Mutating an antibody Fv against a DUF6434 protein

The target is a DUF6434 domain-containing protein from Pseudomonadota: MKFDWHGGVISRTTLVDSAYKNTQNVRRFLSHQCGPEFKFDRDLMAWIRNGVEKNMGDVVDEWTRRRTTAQD

The starting Fv, with its heavy chain (HC) and light chain (LC) each numbered sequentially, is: VH: EVQLVQSGAEVKKPGSSVKVSCKASGGSFSDYGISWVRQAPGQGLEWMGGIDLFFGDINYAQKFQGRVTITADESTSTAYMELSSLRSEDTAVYYCARKSISDDDEDGSWGQGTLVTVSS VL: NFMLTQPHSVSESPGKTVTISCTRSSGSIGIGNAYWYQQRPGSAPTTVIYRYNKRLSGVPDRFSGSIDSSSNSASLTISGLKTEDEADYYCQSYDDSSDTYVFGGGTKLTVL

All structures and binding outcomes here are computed predictions, not measurements.

The first mutant carries HC F54W and D57S, both in CDR-H2, and predicted binding improves on the starting baseline. HC Phe54 rests against target Met45, and the larger indole reaches Ala46 as well. HC Ser57 hydrogen bonds to target Lys21, where the aspartate merely made contact. Backbone hydrogen bonds also appear from HC Asp104 to target Arg42 and from LC Asp96 to target His6. Wider cover of the helix plausibly helps, though the mutations share the credit. Both enter the baseline.

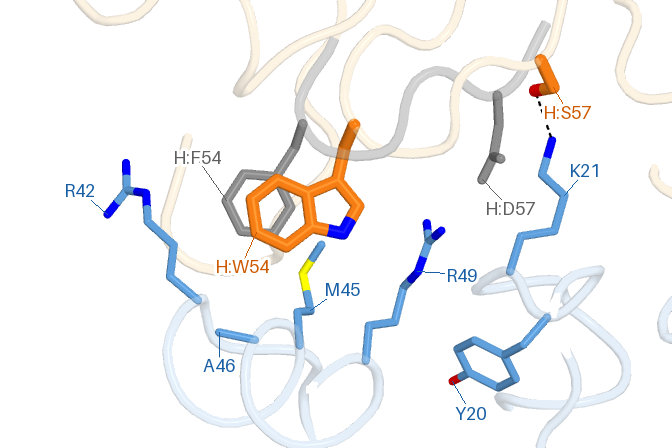
HC F54W and D57S, with old side chains in gray, new ones in orange, and target residues including Lys21, Met45 and Ala46 in blue. Here and below, any dashes link polar atoms that lie close in one sampled model; the text goes by what most predictions agree on, which may be fewer bonds.

After HC F55W, HC D103Q and LC D99Q, predicted affinity stands far below the baseline's. The mutant has no reliable placement, so only the old contacts can guide us. HC Phe55 sits between target residues Tyr20 to Asn22 and Met45, where an indole may be too large. HC Asp103 in CDR-H3 and LC Asp99 in CDR-L3 form salt bridges with target Arg27 and Lys21 respectively, which neutral glutamines cannot do.

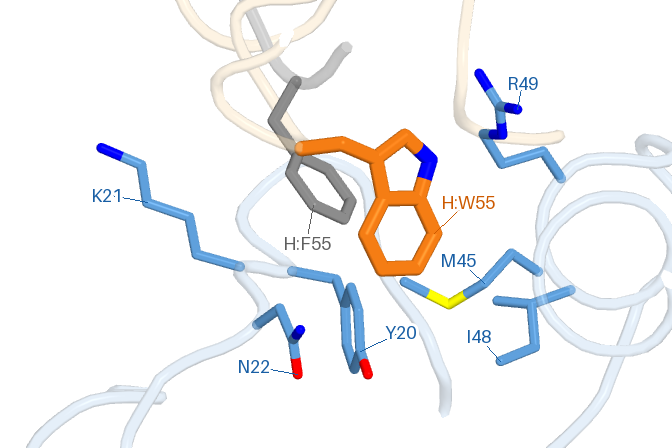
HC F55W beside target Tyr20, Lys21, Asn22 and Met45.

With HC S57L, S102I and D104E, modelled engagement of the target wanes sharply. The bound geometry is uncertain, but leucine has no hydroxyl to offer target Lys21, and a branched isoleucine may crowd the spot where HC Ser102 in CDR-H3 meets target Met45. The glutamate lengthens a side chain that lay against target Asp41.

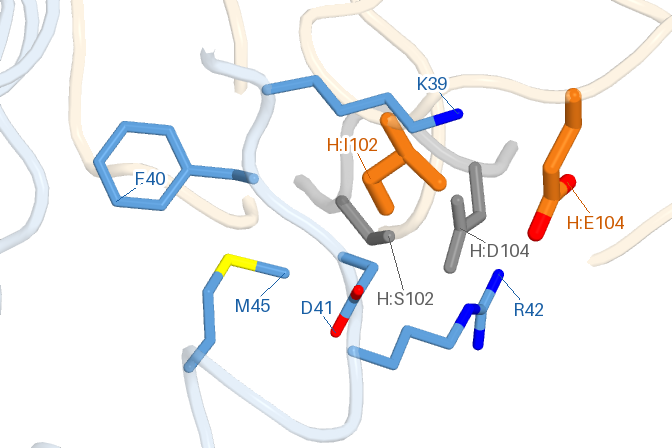
HC D104E and S102I near target Asp41, Arg42 and Met45.

For HC W54I with N59E, the prediction is much weaker binding, with no dependable structure. Isoleucine lacks the broad, flat face that HC Trp54 lays over target Met45 and Ala46. HC Asn59, also in CDR-H2, only grazes target Lys21, and any attraction a glutamate adds there evidently fails to rescue the pair.

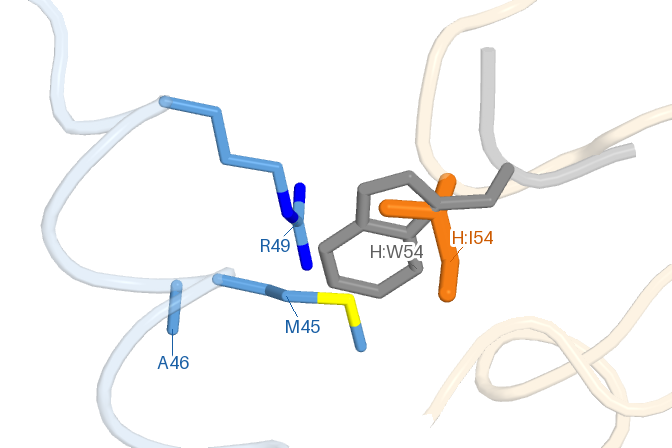
HC W54I beside target Met45, Ala46 and Arg49.

Expected affinity after HC W54F, HC I101F and LC I31T falls below the baseline's. The complex is not confidently modelled, and each mutation alters a nonpolar contact. The ring over target Met45 and Ala46 shrinks, HC Ile101 beside that methionine gives way to something bulkier, and LC Ile31 in CDR-L1, which leans on target Gln24, becomes smaller and more polar.

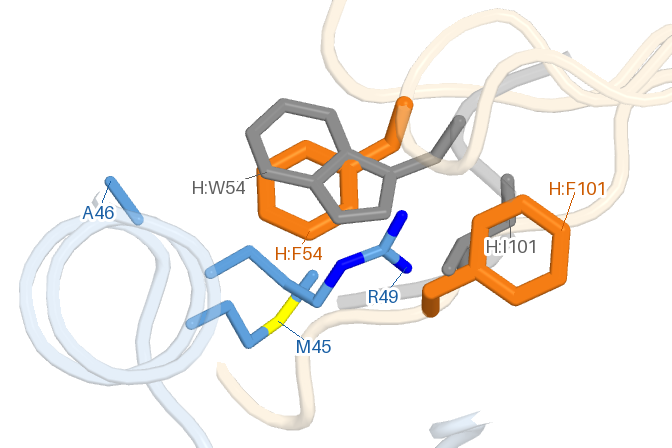
HC W54F and I101F with target Met45, Ala46 and Arg49.

The mutant with HC D52F, LC I31D and LC D99L is predicted to engage far less well, and its position on the target is unresolved. Leucine forfeits the polar bonds from LC Asp99 to target His6 and Lys21, while a charge replaces the aliphatic contact with target Gln24. HC Asp52 in CDR-H2 has no stable partner on the target, so its share is hard to judge.

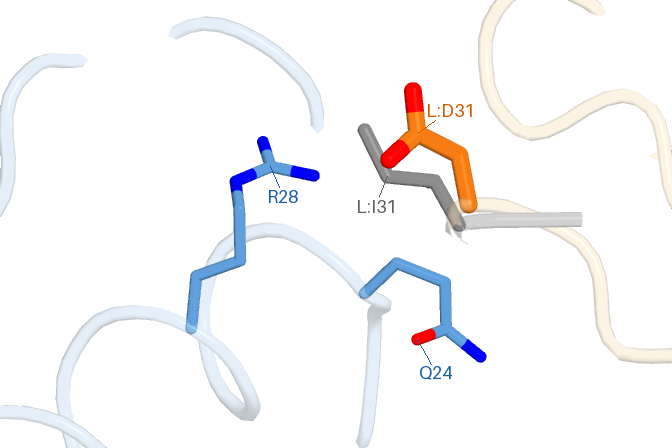
LC I31D near target Gln24 and Arg28, with the mutant overlaid on the baseline pose.

HC F55T, HC S102F and LC D96L together give greatly weakened predicted binding. No trustworthy arrangement emerges. Threonine probably underfills the space of HC Phe55, and phenylalanine may overfill that of HC Ser102 beside target Met45. Leucine also removes a carboxylate from LC position 96, which hydrogen bonds with target His6 and Gln24.

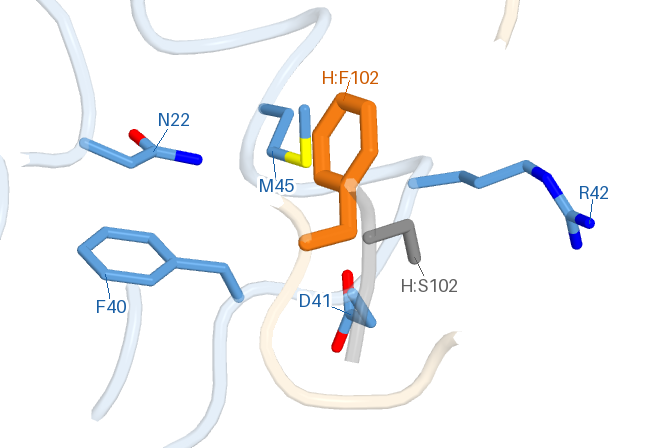
HC S102F near target Asn22, Phe40 and Met45, with the mutant overlaid on the baseline pose.

With HC D52S alone, computed affinity stands below the baseline's. Neither side chain touches the target consistently, so the effect looks indirect, perhaps through the shape of CDR-H2. HC Phe55 leaves target Met45, LC Ile31 leaves target Gln24, and LC Asp96 loses its backbone hydrogen bond to target His6. A new backbone bond from HC Ile101 to target Asn22 and extra packing around target His6 do not compensate.

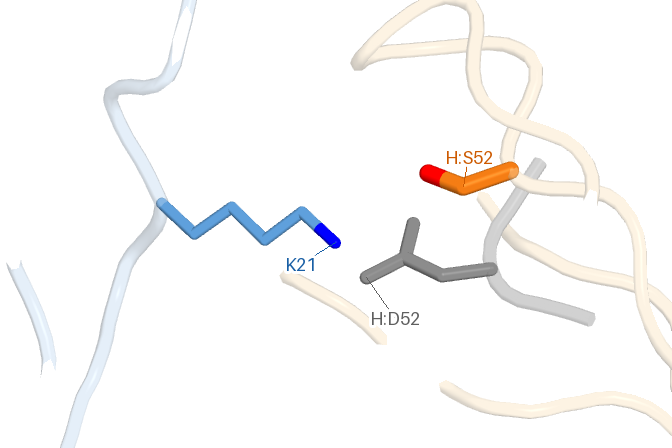
HC D52S with target Lys21.

Modelled engagement persists about unchanged after HC D104E and LC I31S. HC Glu104 keeps the aspartate's contact with target Asp41 and its bond to the Arg42 backbone, and adds a salt bridge to that arginine. LC Ser31 trades packing against target Gln24 for a backbone hydrogen bond, while HC Phe55 slips off target Met45. Gains and losses may cancel, and neither mutation is kept. Since HC D104E is tolerated here, suspicion for the earlier collapse shifts toward HC S57L or S102I.

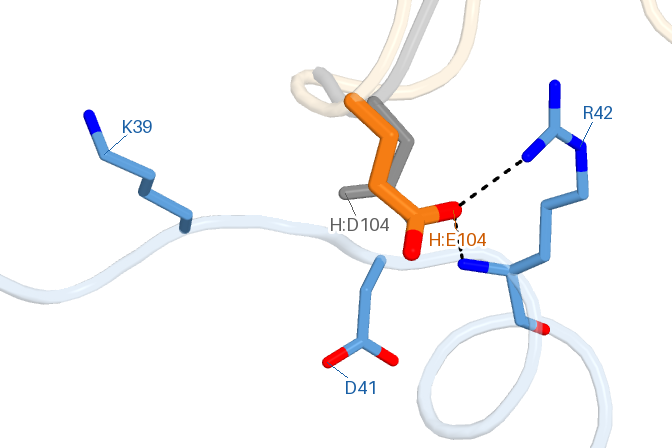
HC D104E beside target Lys39, Asp41 and Arg42.

For HC W54F, LC G32E and LC D99L, the prediction is weaker binding. HC Phe54 holds target Met45 and makes a backbone hydrogen bond with Arg49, but gives up Ala46. LC Leu99 still touches target His6, without the hydrogen bond to it or the salt bridge to Lys21. In CDR-L1, LC Glu32 reaches target Gln24 and Arg27 where glycine made no steady contact, and LC Asn33 bonds to Gln24 as LC Ile31 leaves it. The losses apparently outweigh these additions.

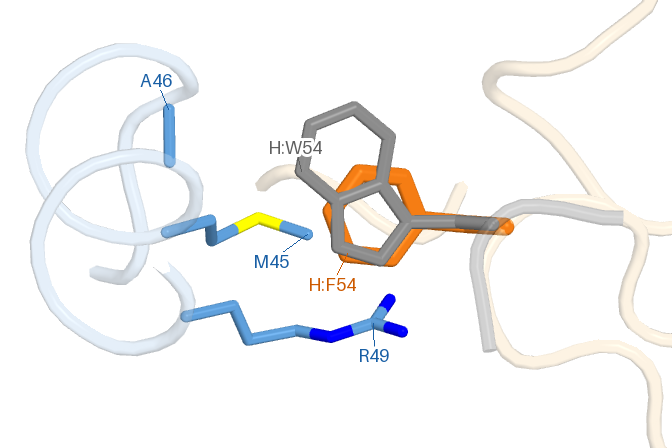
HC W54F against target Met45, Ala46 and Arg49.

Predicted affinity after LC D99E stands above the baseline's. Glutamate preserves the hydrogen bond to target His6 and the salt bridge to Lys21, and now also lies snugly against both. Nearby, LC Asp96 gains a further hydrogen bond to that histidine. The extra methylene seems to let the same charge sit more comfortably between its partners, and the mutation joins the baseline.

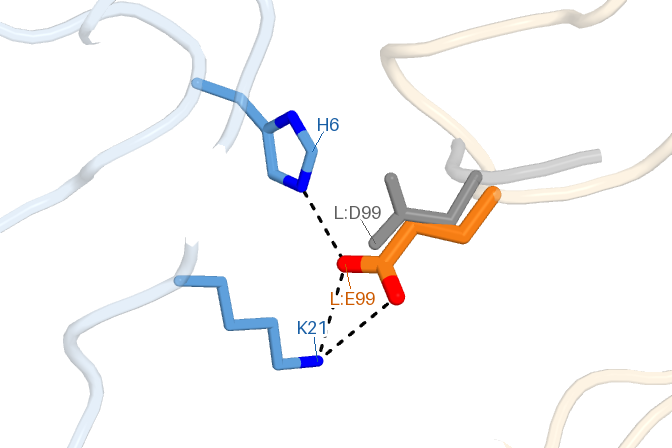
LC D99E with target His6 and Lys21.

Computed engagement drops steeply with HC D103F, LC I31L and LC E99N, leaving no credible bound structure. HC Asp103 pairs with target Arg27, nestles against Lys39 and Phe40, and hydrogen bonds to the Phe40 backbone. A phenyl ring can do none of the carboxylate's polar work. Asparagine at LC position 99 surrenders both charge and reach, and the subtler change beside target Gln24 cannot be assessed separately.

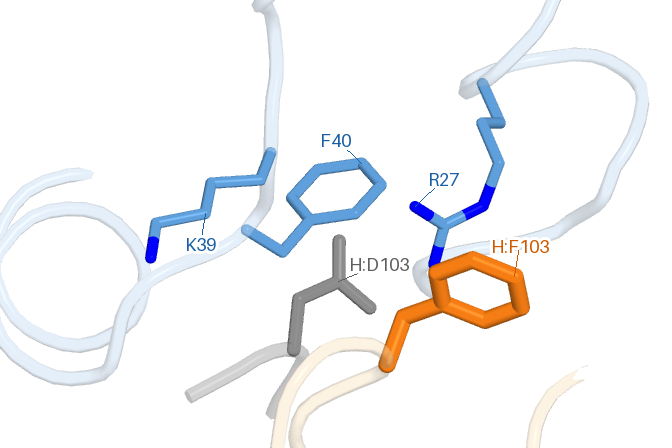
HC D103F near target Arg27, Lys39 and Phe40, with the mutant overlaid on the baseline pose.

HC W54F with LC E99A is predicted to bind far more weakly. In this baseline HC Trp54 spans target Met45, Ala46 and Arg49, and a smaller ring would probably cover less. Alanine can neither hydrogen bond through its side chain to target His6 nor pair with Lys21. The mutant cannot be placed reliably, and either loss could matter.

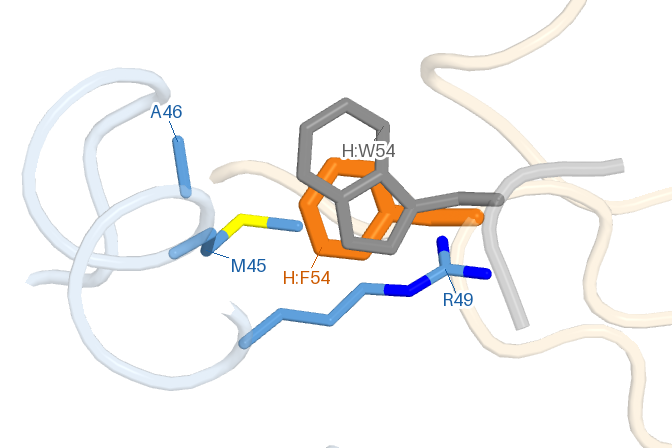
HC W54F alongside target Met45, Ala46 and Arg49.

After LC E99K alone, expected affinity lies far below the baseline's. Although the new geometry is uncertain, the mutation puts a positive charge where an acid paired with target Lys21 and bonded to His6. Attraction presumably turns into repulsion, which agrees with the poor showing of every mutant that removes the acid here.

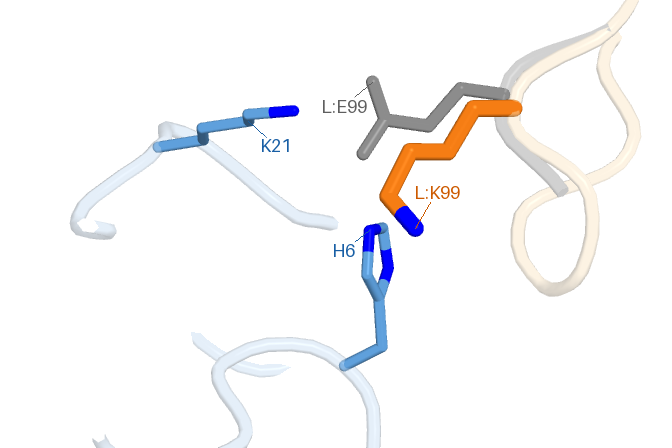
LC E99K near target His6 and Lys21, with the mutant overlaid on the baseline pose.

With HC D31E and D104W, modelled engagement wanes severely, and no convincing complex remains. Both sites face target Arg42: HC Asp31 in CDR-H1 forms a salt bridge with it, and HC Asp104 bonds to its backbone. An indole may not fit where both acids are tolerated at HC position 104, but the longer CDR-H1 side chain could also contribute.

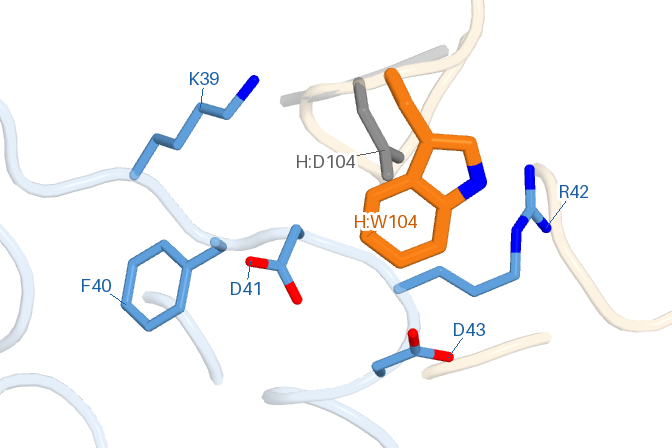
HC D104W near target Lys39 through Asp43, with the mutant overlaid on the baseline pose.

For LC G32D, N33S and L56P, the prediction is improved binding. Where glycine had no lasting contact, LC Asp32 meets target Arg27 and forms a salt bridge, which the earlier glutamate did not. That is the likeliest source of the gain, though it is not isolated. LC Ser33 only brushes target Gln24, as the asparagine did, and LC position 56 in CDR-L2 has no steady contact before or after. HC Ser102 exchanges its contact with target Met45 for a hydrogen bond to the Phe40 backbone, and LC Ile31 leaves target Gln24. All three mutations are kept.

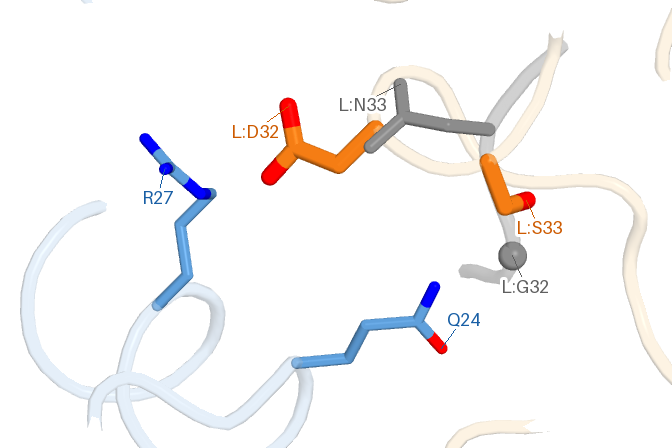
LC G32D and N33S near target Gln24 and Arg27, with the previous binder overlaid on the new pose.

This last mutant is the best overall, carrying HC F54W and D57S with LC G32D, N33S, L56P and D99E. It is predicted to bind far better than the starting Fv, with moderate confidence in the modelled interface. Its sequence is: VH: EVQLVQSGAEVKKPGSSVKVSCKASGGSFSDYGISWVRQAPGQGLEWMGGIDLWFGSINYAQKFQGRVTITADESTSTAYMELSSLRSEDTAVYYCARKSISDDDEDGSWGQGTLVTVSS VL: NFMLTQPHSVSESPGKTVTISCTRSSGSIGIDSAYWYQQRPGSAPTTVIYRYNKRPSGVPDRFSGSIDSSSNSASLTISGLKTEDEADYYCQSYDDSSETYVFGGGTKLTVL

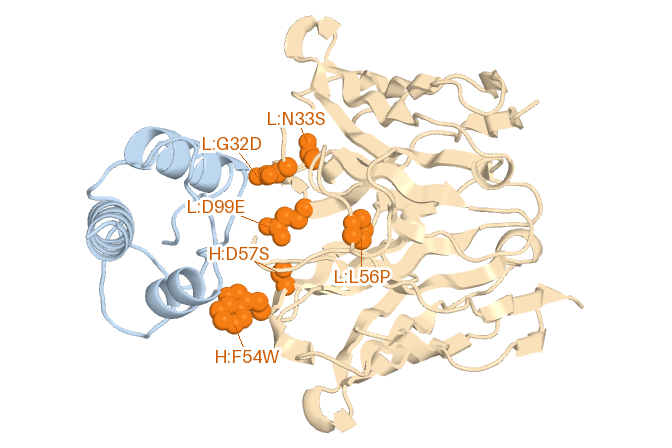
The final complex, with the target in pale blue, the binder in pale orange, and side chains that differ from the start as orange spheres.

The predictions favor aromatic cover of target Met45, surrounded by acids matched to the target's basic residues. That means tryptophan at HC position 54, over target Met45 and Ala46, and phenylalanine at HC position 55, between that helix and the Tyr20 to Asn22 loop. In CDR-H3, HC Asp103 holds target Arg27 and the Phe40 backbone, while an acid at HC position 104 and HC Asp105 attend to target Arg42. LC Asp32 also pairs with target Arg27, and LC Asp96 links target His6 and Gln24. The clearest preference is at LC position 99, facing target His6 and Lys21, where glutamate beats aspartate and lysine fares very badly.

The predictions also favor keeping HC Asp52, despite its lack of steady contact, and small serines at HC positions 57 and 102. They disfavor stripping charge from the interface acids, shrinking the aromatic pair and putting bulky side chains into CDR-H3, although those warnings rest mostly on mutants with several changes at once.